# Side-chain swaps in a minibinder against an Acinetobacter carrier domain

Our target comes from a carrier domain-containing protein of Acinetobacter: MTKKDIEAALISTLQEIQLVSGLECPPLTKNTTPLADLPQFDSKVWPIAVCLIGEKLGIDLPNDVNIFKKEDSCDSLDISEIVNKVLSLVENTIEIEIKKVYLQ

We start from this 81-residue minibinder: MSLEELTRKVFEAIERIKRDDSPENRRALFIFMMLAWAEKNRLPPDKASEKAERLVKEYYRRIMSAPPGELERVFEDLMNQ

Predicted structure:
């Protein structure tokens, strides 16, 4: 699982949601902050996005983690920061699964 | 988008699947159905509820696997959650 794979899944998911919803999708760059920059991309929408991103990556992302904002603040994350956060979640999940197999 | 408009989009997406059953069309239906549920339930702007998080995962699976003729019942079940 690479940052490139995660970025592609993230970008395609955001584009799909905006297109399906009949909303504008500005060009998505590493500096785009989805919660701030995408029309109507809010608390109703980000859980849908997390589900779709996980399905595209073939993983079960935690559904109680808002990957689109900073922990302990109202600040929105940009694309590069979101990719890093998802990669961290994936790596932590893999470590837990390896530990379970090893300790059986 | 209003609940009435989202509901129309759900039924249009179901009819689209009956004509062209693709993963892309199923994902579009999923997006509209969950948005309709969220609009009906007036979710808080800055946090997803535990119920919403559970329903998103449950209904993704149901919507992606249900026969096209059952998708209206799936929507009815969702809207009664």
């Amino acid at each position: 699982m690479t940052k490139k794979d995660i970025e592609a899944a993230l970008i395609s998911t955001l584009q799909e949601i905006q297109l399906v919803s009949g909303l504008e999708c500005p060009p998505l760059t590493k500096n785009t902050t989805p919660l701030a920059d995408l029309p109507q991309f809010d608390s109703k929408v980000w859980p849908i996005a997390v589900c779709l991103i996980g399905e595209k990556l073939g993983i079960d992302l935690p559904n109680d983690v808002n990957i689109f904002k900073k922990e302990d603040s109202c600040d929105s994350l940009d694309i590069s920061e979101i990719v890093n956060k998802v990669l961290s979640l994936v790596e932590n999940t893999i470590e837990i699964e390896i530990k379970k197999v090893y300790l059986q | 988008m209003s609940l009435e408009e989202l509901t129309r989009k759900v039924f249009e997406a179901i009819e689209r699947i009956k004509r062209d059953d693709s993963p892309e069309n199923r994902r579009a239906l999923f997006i509209f159905m969950m948005l309709a549920w969220a609009e009906k339930n007036r979710l808080p702007p800055d946090k997803a509820s535990e119920k919403a998080e559970r329903l998103v995962k449950e209904y993704y699976r149901r919507i992606m696997s249900a026969p096209p003729g059952e998708l209206e019942r799936v929507f009815e079940d969702l809207m009664n959650q």

Let's look at the site. The target offers a hydrophobic patch made of I17, V20, I48, C51 and L52, bordered by the charged residues E16, K44, E55 and D60. The binder covers it with helices 2 and 3, which are joined by a loop.

Every structure and binding verdict here comes from computation, with nothing measured. Each step makes a swap in the parent, our best design so far.

## A38E

We begin with binder A38, on helix 2, which rests against target K44. Our calculations indicate that A38E is neutral toward complex formation, so the parent stays. The glutamate still touches K44, but despite their opposite charges no salt bridge appears.

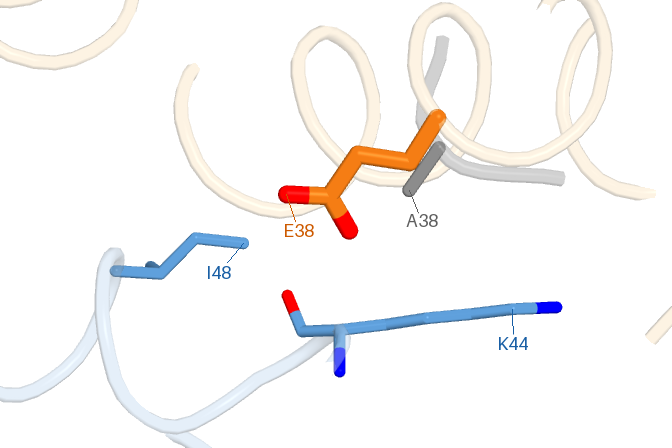
A38E beside target K44 and I48, with the old side chain gray, the new one orange and target residues blue. Throughout, dashed lines are the polar contacts of just the one model drawn; the text follows the consensus of the predictions, so the two can differ.

## A38G

Now glycine removes the same alanine's methyl group beside target K44. The A38G variant should, by prediction, bind about as well as the parent, which we keep. Contact with K44 nearly vanishes, suggesting that it contributes little.

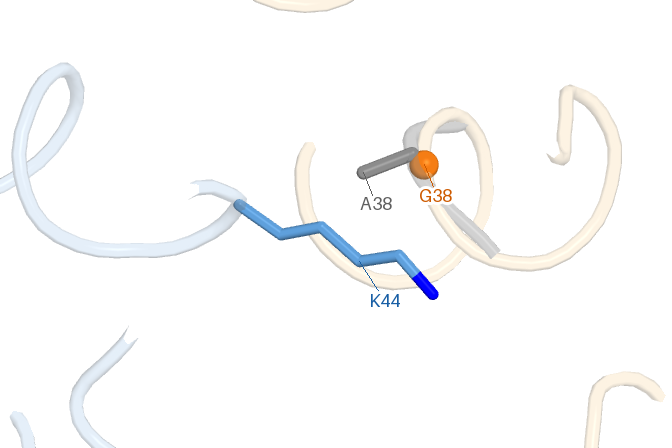
A38G beside target K44.

## R27E

Binder R27, on helix 2, lies against target E16 and L52 and forms a salt bridge with E16. After R27E, the binder is predicted to bind far more loosely, and we discard the swap. The glutamate loses L52 and puts a negative charge next to E16, probably turning attraction into repulsion.

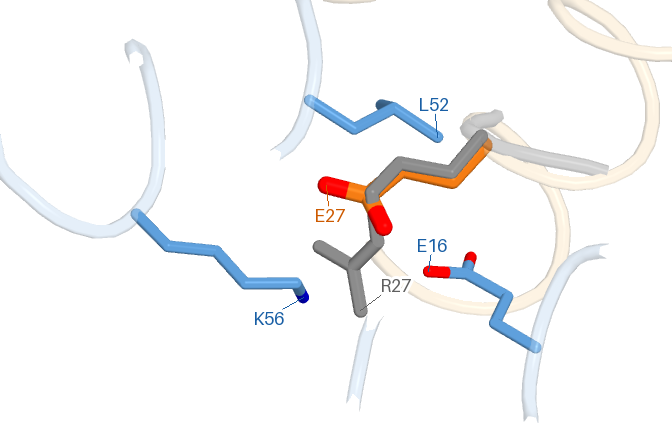
R27E with target E16, L52 and K56.

## V56I

Over on helix 3, binder V56 touches target C51, and isoleucine adds one carbon. Our calculations indicate that V56I favors complex formation, so this becomes the parent. The isoleucine keeps C51 and also reaches target P47, and that added nonpolar contact may explain the gain.

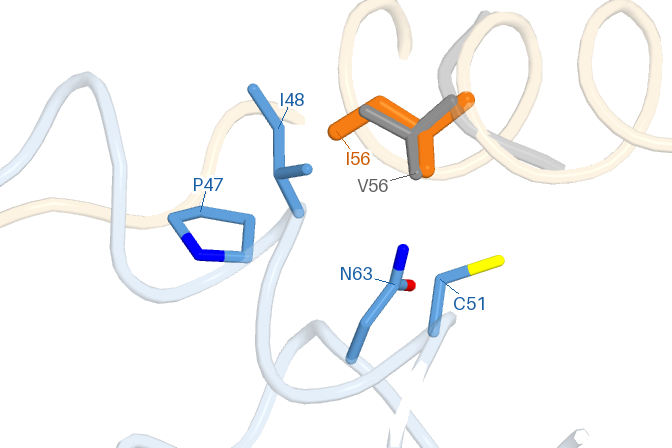
V56I with target P47, I48, C51 and N63.

## F30H

Binder F30, on helix 2, sits against target I48, C51 and L52. The F30H variant is expected to bind far less tightly than the parent, and we leave it behind. The modelling cannot place this binder reliably, so we have no new contacts to read. Presumably a smaller, polar ring suits this greasy surface poorly.

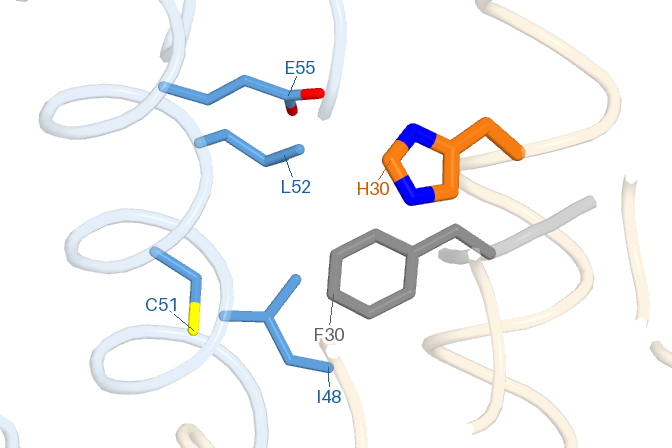
F30H with target I48, C51, L52 and E55.

## E24L

Binder E24, early in helix 2, only grazes target E16. After E24L, the modelled binder likely binds more loosely, so the parent stands. Leucine grazes E16 too, and the contacts don't explain the loss.

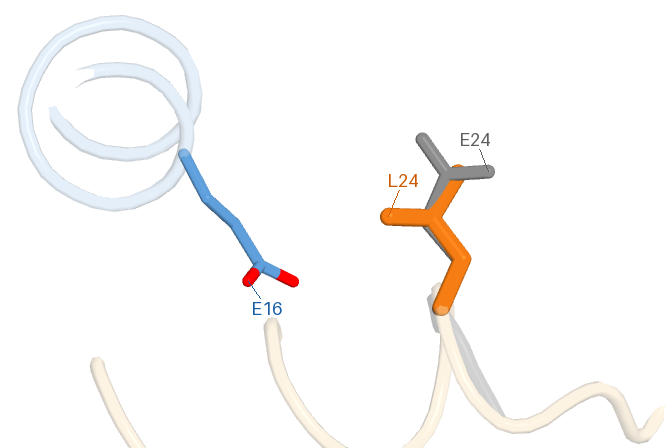
E24L near target E16.

## E39A

At the other end of helix 2, binder E39 makes a salt bridge with target K44. Our calculations indicate that E39A neither favors nor disfavors the complex, and we keep the parent. Alanine has no lasting target contact, while binder L43 now meets K44. Either the bridge is worth little or the new contact compensates.

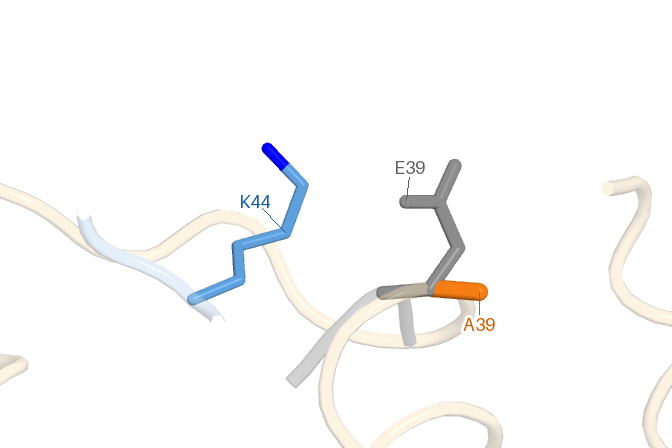
E39A near target K44.

## D46Y

In the connecting loop, binder D46 brushes target S43. The D46Y variant should match the parent in predicted binding, and it isn't carried forward. The tyrosine finds no stable partner on the target, so its large ring seems to go unused.

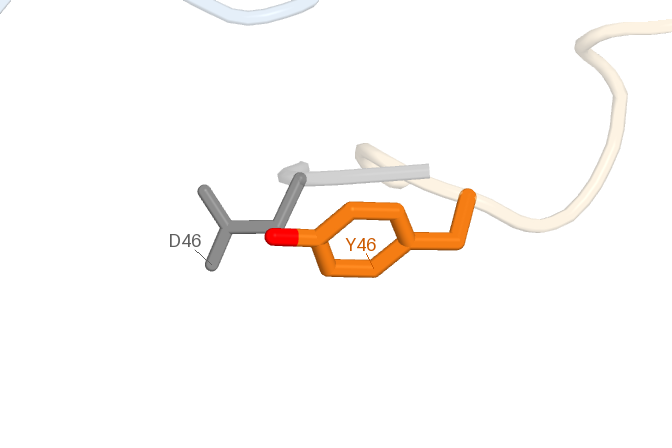
D46Y, with the old binder overlaid on the new pose and no target residue near enough to draw.

## E72A

Binder E72, on helix 4, has no persistent contact with the target. After E72A, the binder is predicted to bind as before, and the parent is unchanged. Alanine makes no contact either, as we'd expect away from the interface.

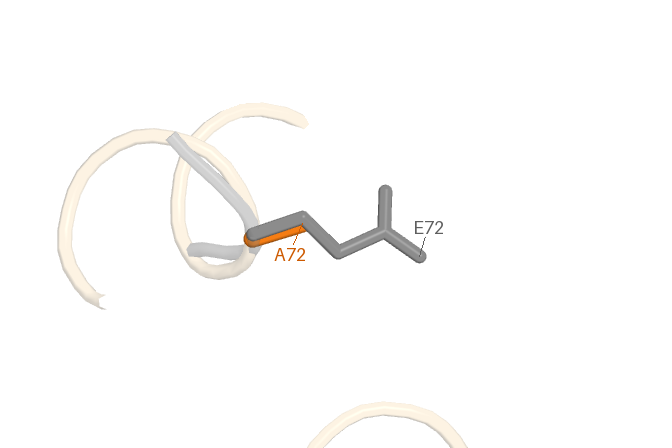
E72A, with no target residue near enough to draw.

## A48Y

Back in the loop, binder A48 touches target D64. Our calculations indicate that A48Y makes little difference to complex formation, so alanine stays. The tyrosine gives up D64 without settling elsewhere on the target, which suggests that this contact is dispensable.

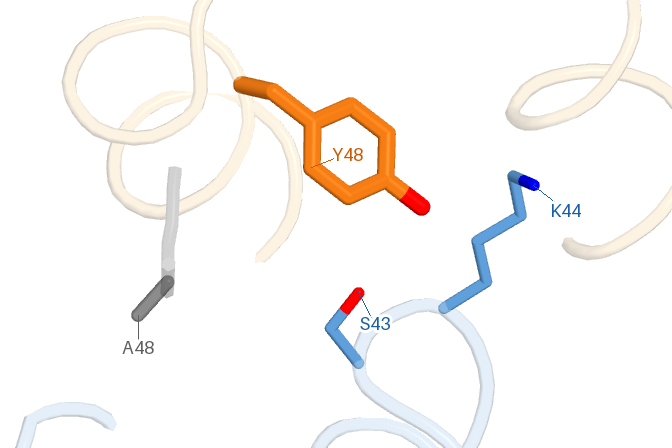
A48Y near target S43 and K44, with the old binder overlaid on the new pose.

## A28M

Binder A28, on helix 2, sets its methyl group against target V20. The A28M variant is expected to bind far less tightly than the parent, and we drop it. Yet methionine touches more of the target, reaching E16 and L19 as well as V20, and binder I31 also gains E16. The longer side chain may crowd a close fit between helices, so extra contacts need not mean a better interface.

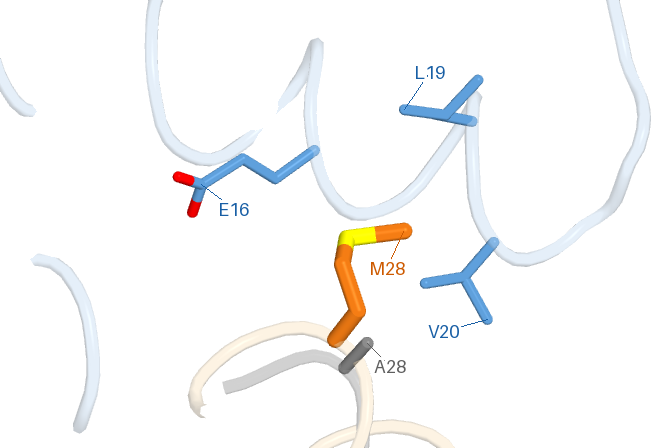
A28M with target E16, L19 and V20.

## Y60R

Binder Y60, on helix 3, lies across target C51, L52 and E55. After Y60R, predicted binding is far looser, so we keep tyrosine. Arginine still touches C51 and E55, but it loses L52 and forms no salt bridge with E55. The aromatic ring probably covers this hydrophobic edge better than a flexible, charged chain can.

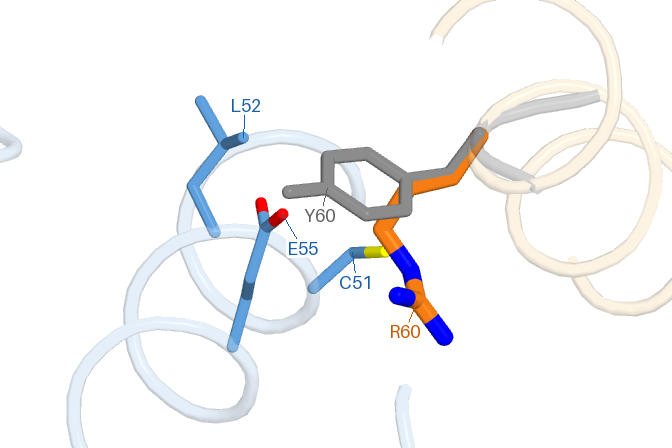
Y60R with target C51, L52 and E55.

## E24P

We return to binder E24 and its glancing contact with target E16. Our calculations indicate that E24P is neutral toward complex formation, and the parent stays. Proline also just skims E16. Farther off, binder P45 gains contact with target D42 and backbone hydrogen bonds with target S43, with no net benefit. Proline is often tolerated near the start of a helix, though why it fares better than leucine remains unclear.

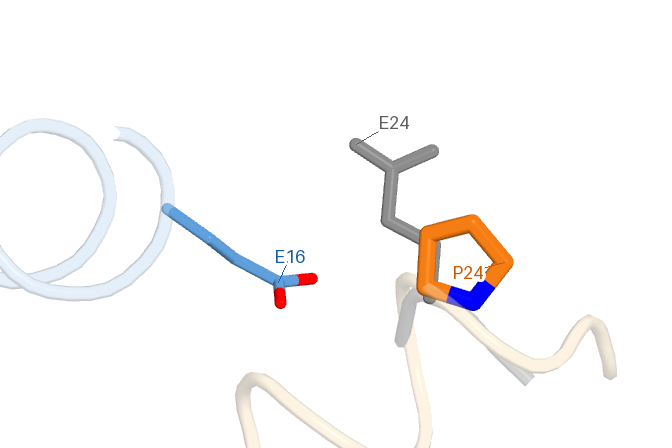
E24P near target E16.

## K57W

Binder K57, on helix 3, forms a salt bridge with target D60 and a hydrogen bond to the backbone of target L61. The K57W variant should, by our modelling, bind less tightly than the parent, so lysine stays. Tryptophan leans on target C51, E55 and N63, and a close approach between binder E53 and target D64, both negative, disappears. Apparently neither change repays the loss of lysine's polar links.

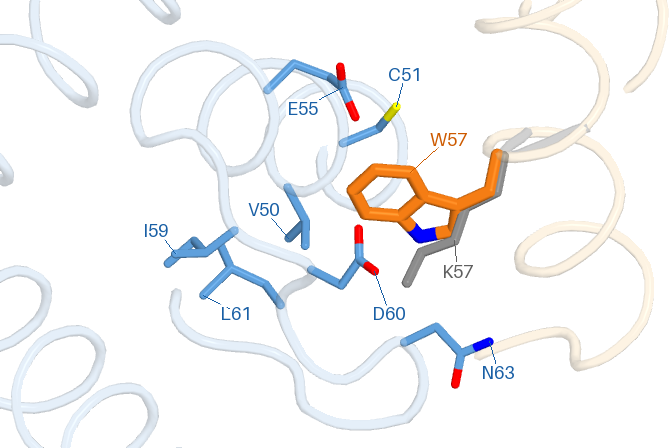
K57W with target residues including C51, E55, D60, L61 and N63.

## P45S

Binder P45, in the loop, makes only faint contact with target S43. After P45S, the modelled binder likely binds tighter, and this becomes the parent, with V56I retained. The serine meets target D42 and makes backbone hydrogen bonds with S43. Binder K47 also bonds to S43 through its backbone, and binder L43 touches target K44. Binder E39 loses its salt bridge to K44, while the like-charge pairing of binder E53 and target D64 goes away.

Serine has the backbone NH that proline lacks, and more freedom, so it may let the loop settle comfortably. But similar contacts appear with E24P without a gain, so they are unlikely to be the whole explanation.

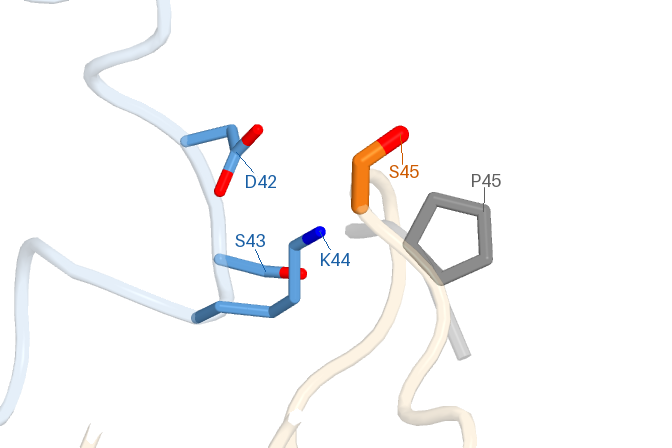
P45S with target D42, S43 and K44, the old binder overlaid on the new pose.

## I56A

In this parent, binder I56 touches target P47, I48 and C51. Our calculations indicate that I56A leaves complex formation about the same, and isoleucine stays. Alanine keeps only P47, and contacts shift elsewhere. Binder E39 regains its bridge to target K44, and binder A48 and E50 reach target W46 and N63, respectively, while binder E53 and K57 lose contacts around target N63 and D64. These shifts may offset the lost bulk, or reaching P47 may matter more than size.

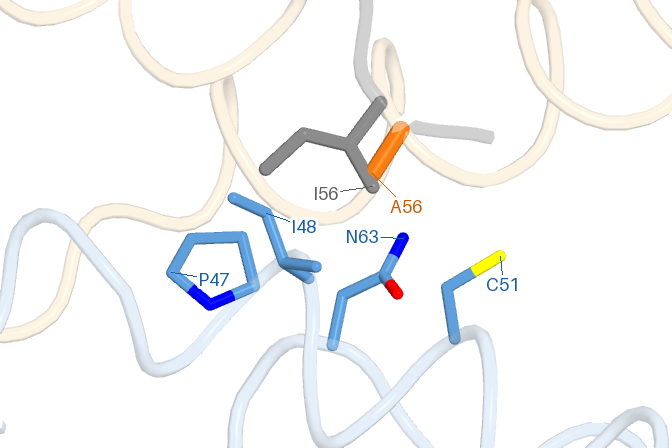
I56A with target P47, I48, C51 and N63.

## E53Q

Binder E53, on helix 3, touches target P47, N63 and D64, and its backbone hydrogen-bonds to N63. The E53Q variant is expected to bind as well as the parent, which we retain. Glutamine preserves those contacts and adds a hydrogen bond to the backbone of N63, so the negative charge seems unnecessary here.

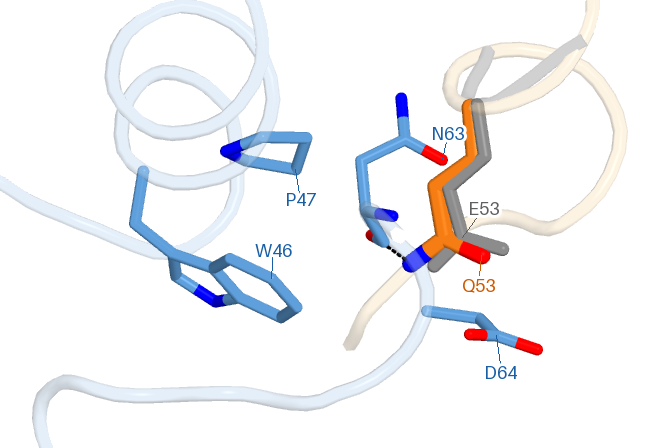
E53Q with target W46, P47, N63 and D64.

## V56I+P45S

Our best design is V56I+P45S, which has a confidently modelled interface and is predicted to bind far better than the starting binder: MSLEELTRKVFEAIERIKRDDSPENRRALFIFMMLAWAEKNRLPSDKASEKAERLIKEYYRRIMSAPPGELERVFEDLMNQ

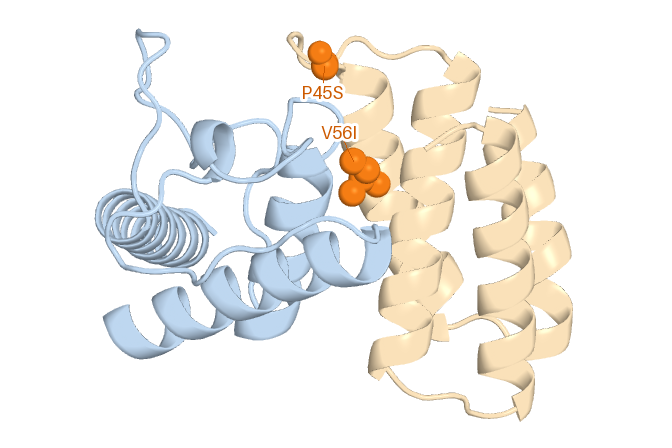
The final complex, with the target pale blue, the binder pale orange and the side chains changed by V56I+P45S as orange spheres.

So what does this target want? The predictions favor hydrophobic cover for its central patch, with aromatic rings at binder positions 30 and 60, where histidine and arginine, respectively, are very costly. Binder I31, F32, M34 and L35 complete that surface, though we haven't tested them. Position 28 appears to need a small side chain against target V20. At binder position 56, isoleucine improves on valine, although alanine does about as well once S45 is present.

At the rim, the predictions favor positive charges at binder positions 27 and 57, facing target E16 and D60, and serine over proline at binder position 45, where the loop meets target S43. Binder positions 38, 39, 46, 48, 53 and 72 tolerate the swaps we've seen without gaining from them. The predictions argue against leucine at binder position 24, a negative charge at 27, extra bulk at 28, and trading the polar links at 57 for a large ring.